The target was a bacterial PIN domain-containing protein.

Target sequence: MIAVDTNIIVRLLTNDDVSQARRAAEIIRNNEVFVTKTVLLETEWVLRYAYRIDRNTLADSVKRFLSLSNVHAEDPGSVTKAISWHESGLDFADALHLASANRAEKFVTFDRDMVKKSKEITDRYIPEVVEA

Starting nanobody, numbered sequentially along the chain: QVQLQESGGGLVQAGGSLRLSCAASGTINSLPNMGWYRQAPGKEREFVAAISGFGSTDYADSVKGRFTISRDNAKNTVYLQMNSLKPEDTAVYYCAVAYFAFIGPEDVDYWGQGTQVTVSS

Predicted complex (target, then binder):
Amino acid sequence: MIAVDTNIIVRLLTNDDVSQARRAAEIIRNNEVFVTKTVLLETEWVLRYAYRIDRNTLADSVKRFLSLSNVHAEDPGSVTKAISWHESGLDFADALHLASANRAEKFVTFDRDMVKKSKEITDRYIPEVVEA
Amino acid sequence: QVQLQESGGGLVQAGGSLRLSCAASGTINSLPNMGWYRQAPGKEREFVAAISGFGSTDYADSVKGRFTISRDNAKNTVYLQMNSLKPEDTAVYYCAVAYFAFIGPEDVDYWGQGTQVTVSS
């Protein structure tokens, strides 16, 4: 099993450099691949800000990558929830933080939009998101 | 499910030109790679050209300088402009969509039905 960094995933998904994208695809195809939550977070940030990929296209692309039988996310239950909540309107970083905070009773934030959007989530296993 | 419909094939004299089109329909939410493969009778299906959602292009050596791939993201359509056609370009041309980089036919997620291109000498 290998782990890959953000650049491998970005090349695979965007194909913006043909030779690096082919190499990335070979690496992914020929290995059991582990993907950390921090790499997923950075990948989303890079695709959104450097490549201007819209929310729905980004979510679909990440889901397709994680659905490969040889790709294994860290904490896959939390990652699956985070993607679903992101599709429902929550920022991906917020969704991943909140899904990963499953041992907490409350999630405290200054972000009033996050407080508001979290109340629209129907999942009963998340901490209560409260304004500081 | 993605459905691919090719058009533009036909019979042409050597040195002539054809333009193939492939329209993708169905649920397509990402910016997949789109491209073309071809298969002559008794031969394996071979890569022709691909274009990414960001406009990066790749061509088989046998078609470089003669074929140009382009896409219209608003229409989810890919085009193959084939100039200076040779008898050895005779094949069934297949539209292909892949969410990851094309390496070989096994990496293609969706295939079209194919369109015949015949180049007479």

Every structure and binding outcome here came from computation, not from experiment.

## Step 1: Positions 99 and 102

The Y99→R, F102→A variant was built from the starting nanobody, the first incumbent, and was predicted to be much the weaker binder. In CDR3, Y99 had packed against target R64, while F102 only grazed target R22. The variant had no reliable pose, so charge repulsion between the new arginine and R64 was only a possible cause.

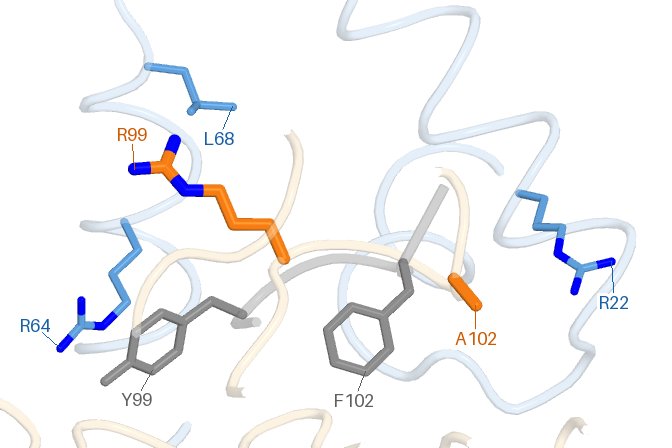
Y99→R and F102→A overlaid on the earlier pose near target R22, R64 and L68, with old side chains gray, new ones orange and target residues blue. In every panel, a dashed line is a polar contact in that particular model; the description keeps to bonds found in a majority of the models.

## Step 2: Positions 52, 99 and 103

Carrying S52→T, Y99→F and I103→K, the binder fell far short of the incumbent in predicted binding. S52 in CDR2 had rested against target N15, and I103 in CDR3 against target A25, E26 and R29. Branching at 52, the lost hydroxyl at 99 or a positive charge near R29 might each have hurt, but no dependable pose emerged to distinguish them.

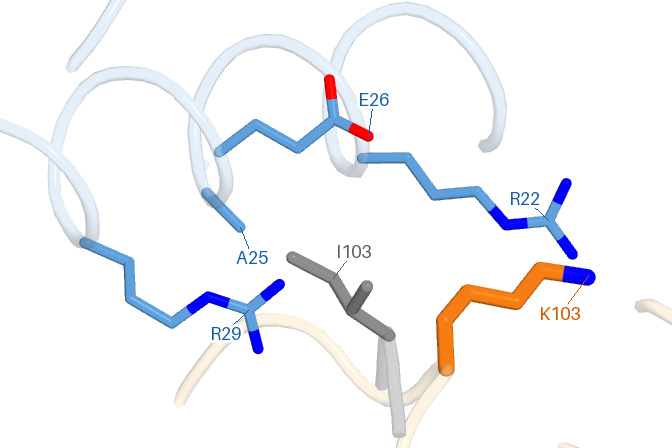
I103→K overlaid on the earlier pose beside target R22, A25, E26 and R29.

## Step 3: Positions 52, 99 and 102

Once S52→K, Y99→E and F102→Y were introduced, predicted binding became much weaker. Glutamate could in principle have paired with target R64, but lysine also put a long chain where a small serine had met target N15. The complex could not be modelled with confidence.

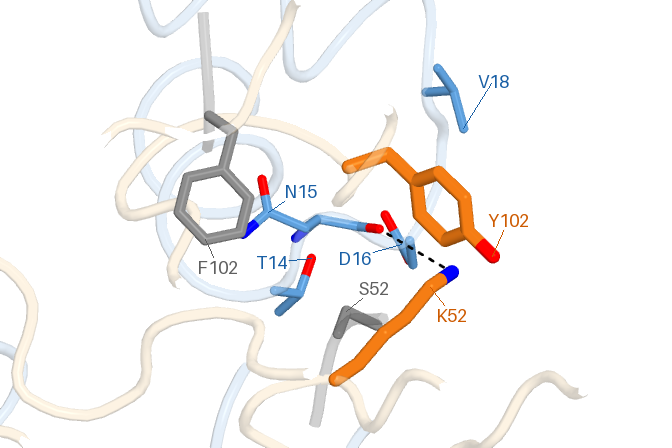
S52→K and F102→Y, shown with target T14, N15, D16 and V18.

## Step 4: Positions 54 and 102

The F54→V, F102→R variant was predicted to be a stronger binder than the incumbent, and replaced it. F54 in CDR2 had packed on target T14, Y51 and I53, whereas valine lay against target D16. Position 102 still only brushed target R22.

Elsewhere, binder A101 gained packing and a backbone-to-backbone hydrogen bond with target L12. Shedding aromatic bulk may have let the loops settle closer, though neither replacement could be credited separately.

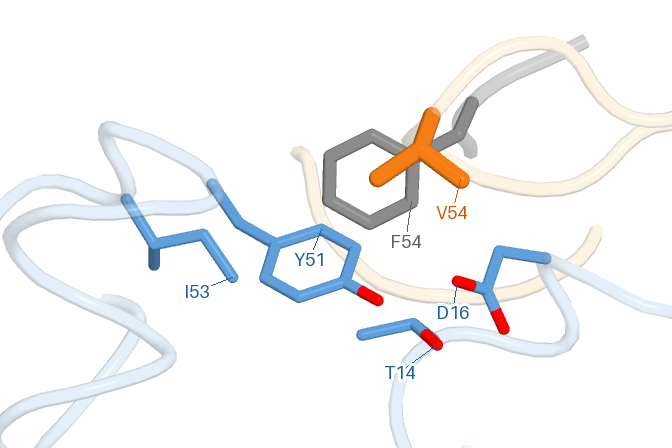
F54→V with target T14, D16, Y51 and I53.

## Step 5: Positions 52 and 99

With S52→T and Y99→R, the binder was predicted to underperform the new incumbent by a wide margin. The original residues had packed on target N15 and R64 respectively, and the variant found no trustworthy pose. Both positions seemed sensitive, but their effects were confounded.

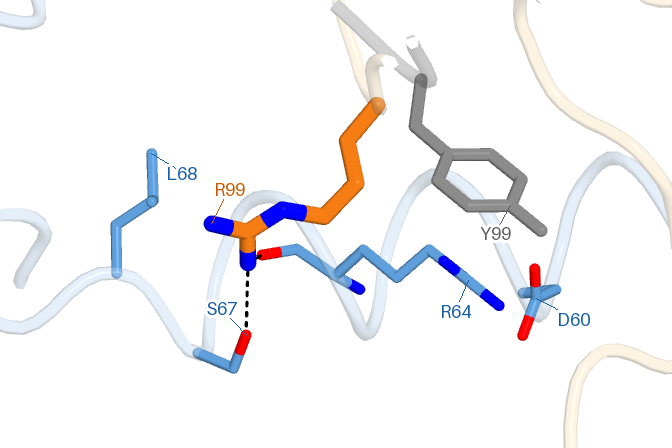
Y99→R near target D60, R64, S67 and L68.

## Step 6: Positions 100 and 102

After F100→M and R102→Q, the binder was expected to bind more weakly. F100 in CDR3 had occupied a largely hydrophobic patch formed by target L12, L13, R64, F65 and L68. Methionine reached the same residues, and glutamine skimmed target A25 and R29.

Binder N29 stopped packing on target D60, while binder Y99 gained contact with D60 and target S61. The contacts gave no clear explanation, although a flexible chain might fill the patch less well than a rigid ring.

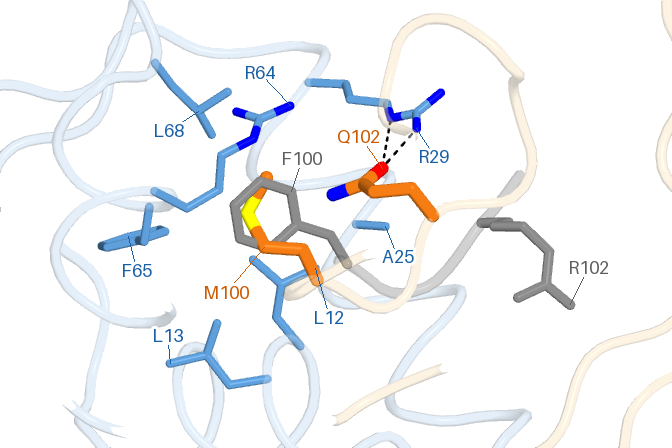
F100→M and R102→Q with target L12, L13, A25, R29, R64, F65 and L68.

## Step 7: Positions 29 and 100

Built from the incumbent, the N29→T, F100→L variant was the weaker binder in the prediction. N29 in CDR1 had packed on target T57 and D60 and hydrogen-bonded to D60; threonine made only a hydrogen bond to T57. Leucine no longer reached target L13, suggesting a less completely filled patch. A new salt bridge between binder D109 and target R64 evidently did not compensate.

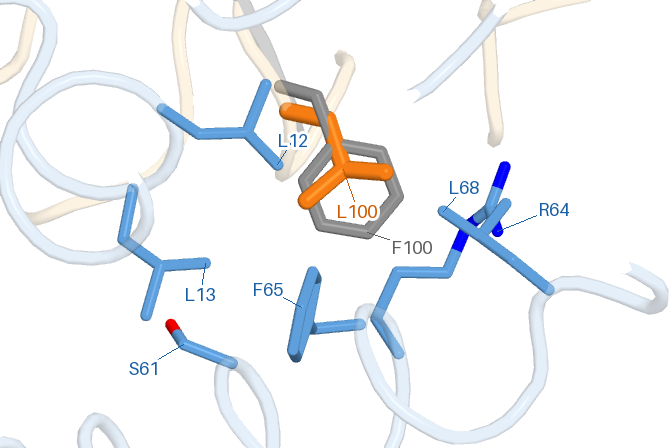
F100→L among target L12, L13, S61, R64, F65 and L68.

## Step 8: Positions 52, 54 and 100

The binder carrying S52→T, V54→S and F100→L trailed the incumbent badly in computed binding. These replacements altered residues that had packed on target N15, target D16 and the hydrophobic patch, and no credible pose remained. S52→T had also appeared in earlier variants without a pose, hinting that the site had little room for an added methyl group.

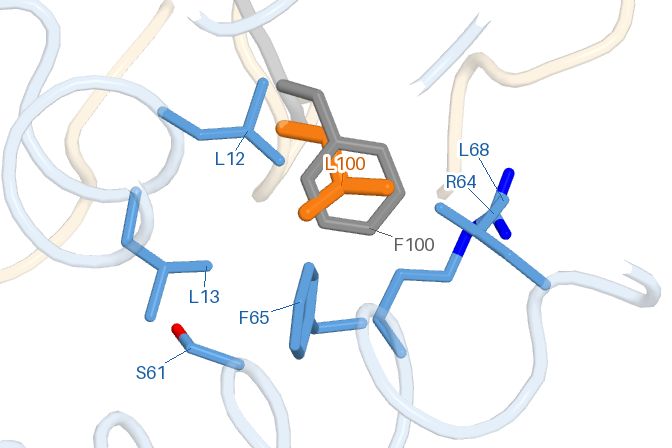
F100→L shown against target L12, L13, S61, R64, F65 and L68.

## Step 9: Positions 57 and 100

Once T57→N and F100→Y were made in the binder, its predicted affinity fell. Binder position 57, in CDR2, barely met target V18 either way. Tyrosine kept target L12 and L68 but lost L13, R64 and F65, and binder A101 lost its packing and hydrogen bond with L12. The added hydroxyl may have kept the ring from seating properly in nonpolar surroundings.

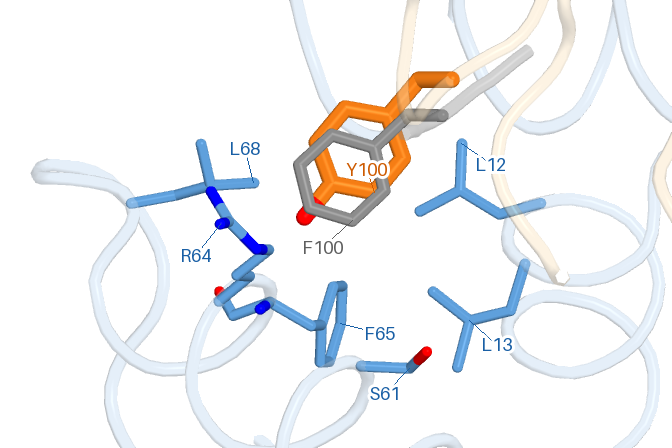
F100→Y with target L12, L13, S61, R64, F65 and L68.

## Step 10: Positions 31 and 106

The L31→F, E106→V variant was modelled as a weaker binder than the incumbent. In CDR1, phenylalanine turned leucine's glancing contacts with target L13, T14, I53 and T57 into real packing. In CDR3, however, valine gave up glutamate's salt bridge to target R29 and hardly touched it. The lost charge pair plausibly outweighed the added packing.

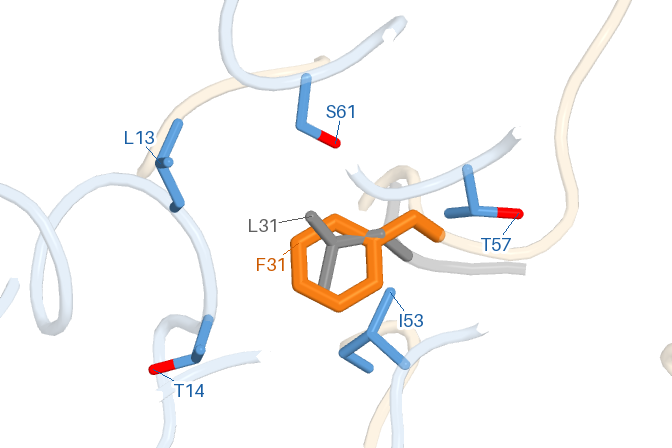
L31→F beside target L13, T14, I53, T57 and S61.

## Step 11: Positions 29 and 33

Carrying N29→T and N33→T in CDR1, the binder outperformed the incumbent in predicted binding and took its place. T29 packed on target T57 and D60 but lacked asparagine's hydrogen bond to D60. T33 kept the hydrogen bond to target N15 while losing the packing there. These contacts did not explain the gain.

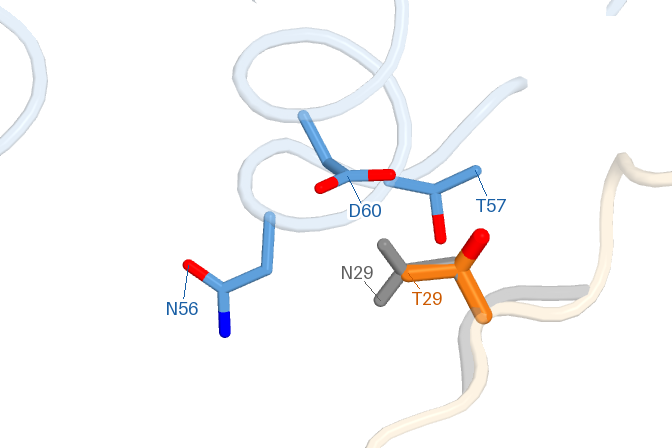
N29→T near target N56, T57 and D60.

## Step 12: Positions 29, 32 and 103

With T29→N, P32→A and I103→T introduced, the design became a tighter predicted binder and the new incumbent. The restored N29 packed on target T57 and hydrogen-bonded to target D60 and S61. T103 kept isoleucine's contacts with target A25, E26 and R29, a fairly polar surface that might suit threonine.

Position 32 had no stable target contact before or after, yet binder S30 gained a hydrogen bond to target T57 and binder L31 packed on target I53. Removing proline may have let CDR1 adjust, although no variant isolated that effect.

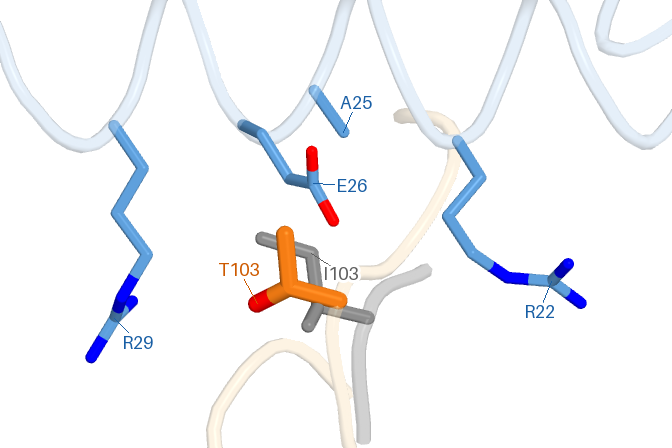
I103→T with target R22, A25, E26 and R29.

## Step 13: Positions 33 and 100

The T33→Y, F100→Y variant was predicted to bind far more weakly than the incumbent. Y33 packed on target N15 but lost threonine's hydrogen bond. Y100 traded packing on target R64 and F65 for hydrogen bonds to their backbone. Binder E106 also lost its salt bridge to target R29, and binder T103 left target A25, suggesting that the larger side chains had displaced CDR3.

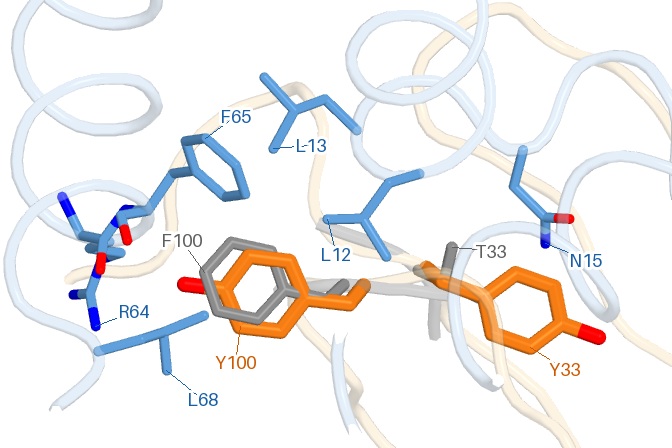
F100→Y and T33→Y with target L12, L13, N15, R64, F65 and L68.

## Step 14: Positions 33, 56 and 99

Bearing T33→N, S56→G and Y99→R, the binder fell well behind the incumbent in computed affinity. N33 still hydrogen-bonded to target N15. In CDR2, glycine lost serine's packing on target D16 and the hydrogen bond to its backbone. R99 packed on target R64 but brought like charges together. The missing bond and the repulsion probably both contributed.

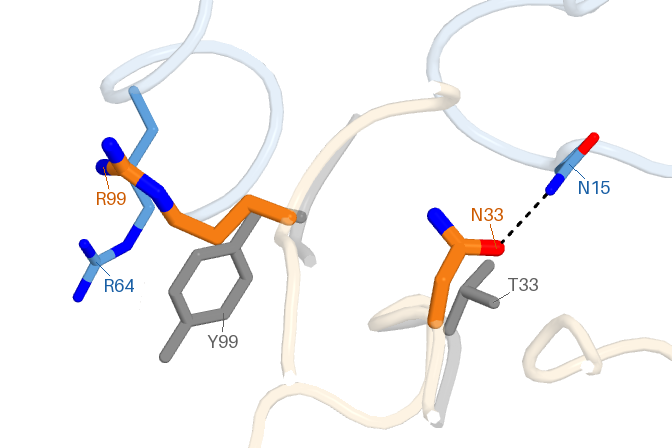
Y99→R and T33→N with target N15 and R64.

## Step 15: Positions 29 and 99

Once N29→W and Y99→L were introduced, predicted binding weakened sharply. Tryptophan packed on target T57, D60 and R64 but forfeited the hydrogen bonds to target D60 and S61. Leucine still touched R64, though it lacked an aromatic face to lay against arginine. Broader packing apparently could not make up for these losses.

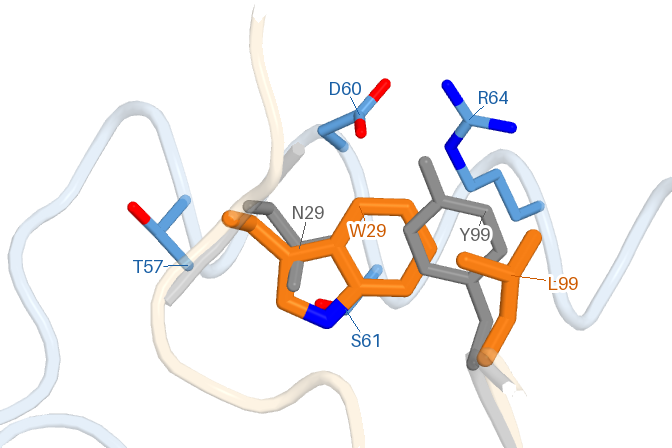
N29→W and Y99→L with target T57, D60, S61 and R64.

## What the predictions favored

The best design overall came from step 12. It carried P32→A, N33→T, F54→V, F102→R and I103→T, and was predicted to bind far better than the starting nanobody, with a confidently modelled interface.

Final sequence: QVQLQESGGGLVQAGGSLRLSCAASGTINSLATMGWYRQAPGKEREFVAAISGVGSTDYADSVKGRFTISRDNAKNTVYLQMNSLKPEDTAVYYCAVAYFARTGPEDVDYWGQGTQVTVSS

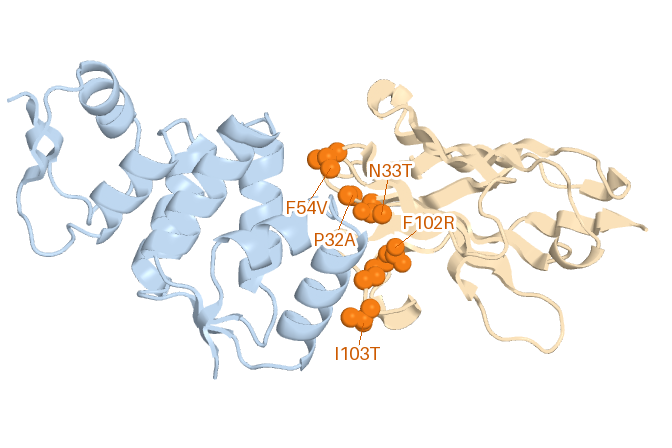
The whole final complex, with the target pale blue, the binder pale orange and side chains that differ from the start as orange spheres.

Because replacements always came in groups, these preferences were inferences. In CDR3, the predictions favored phenylalanine at 100, filling the patch of target L12, L13, R64, F65 and L68, and tyrosine at 99 against R64. Every variant that changed either fared worse. Beside them, binder A101 bonded to the backbone of target L12, binder T103 lay on target A25, E26 and R29, and acidic residues at 106 and 107 paired with R29.

In CDR1 and CDR2, the predictions favored mostly small, polar side chains. Asparagine at 29 bonded to target D60 and S61, serine at 30 to target T57, and threonine at 33 to target N15. Serines at 52 and 56 bonded to the backbone of target T14 and D16 respectively. Leucine at 31 and valine at 54 supplied modest packing, and aspartate at 58 paired with target R22.

The changes to avoid, on these predictions, were larger residues at 52, aromatic bulk at 29 or 33, a positive charge facing target R64, a hydroxyl or an aliphatic substitute at 100, and removal of the serine at 56 or the acid at 106.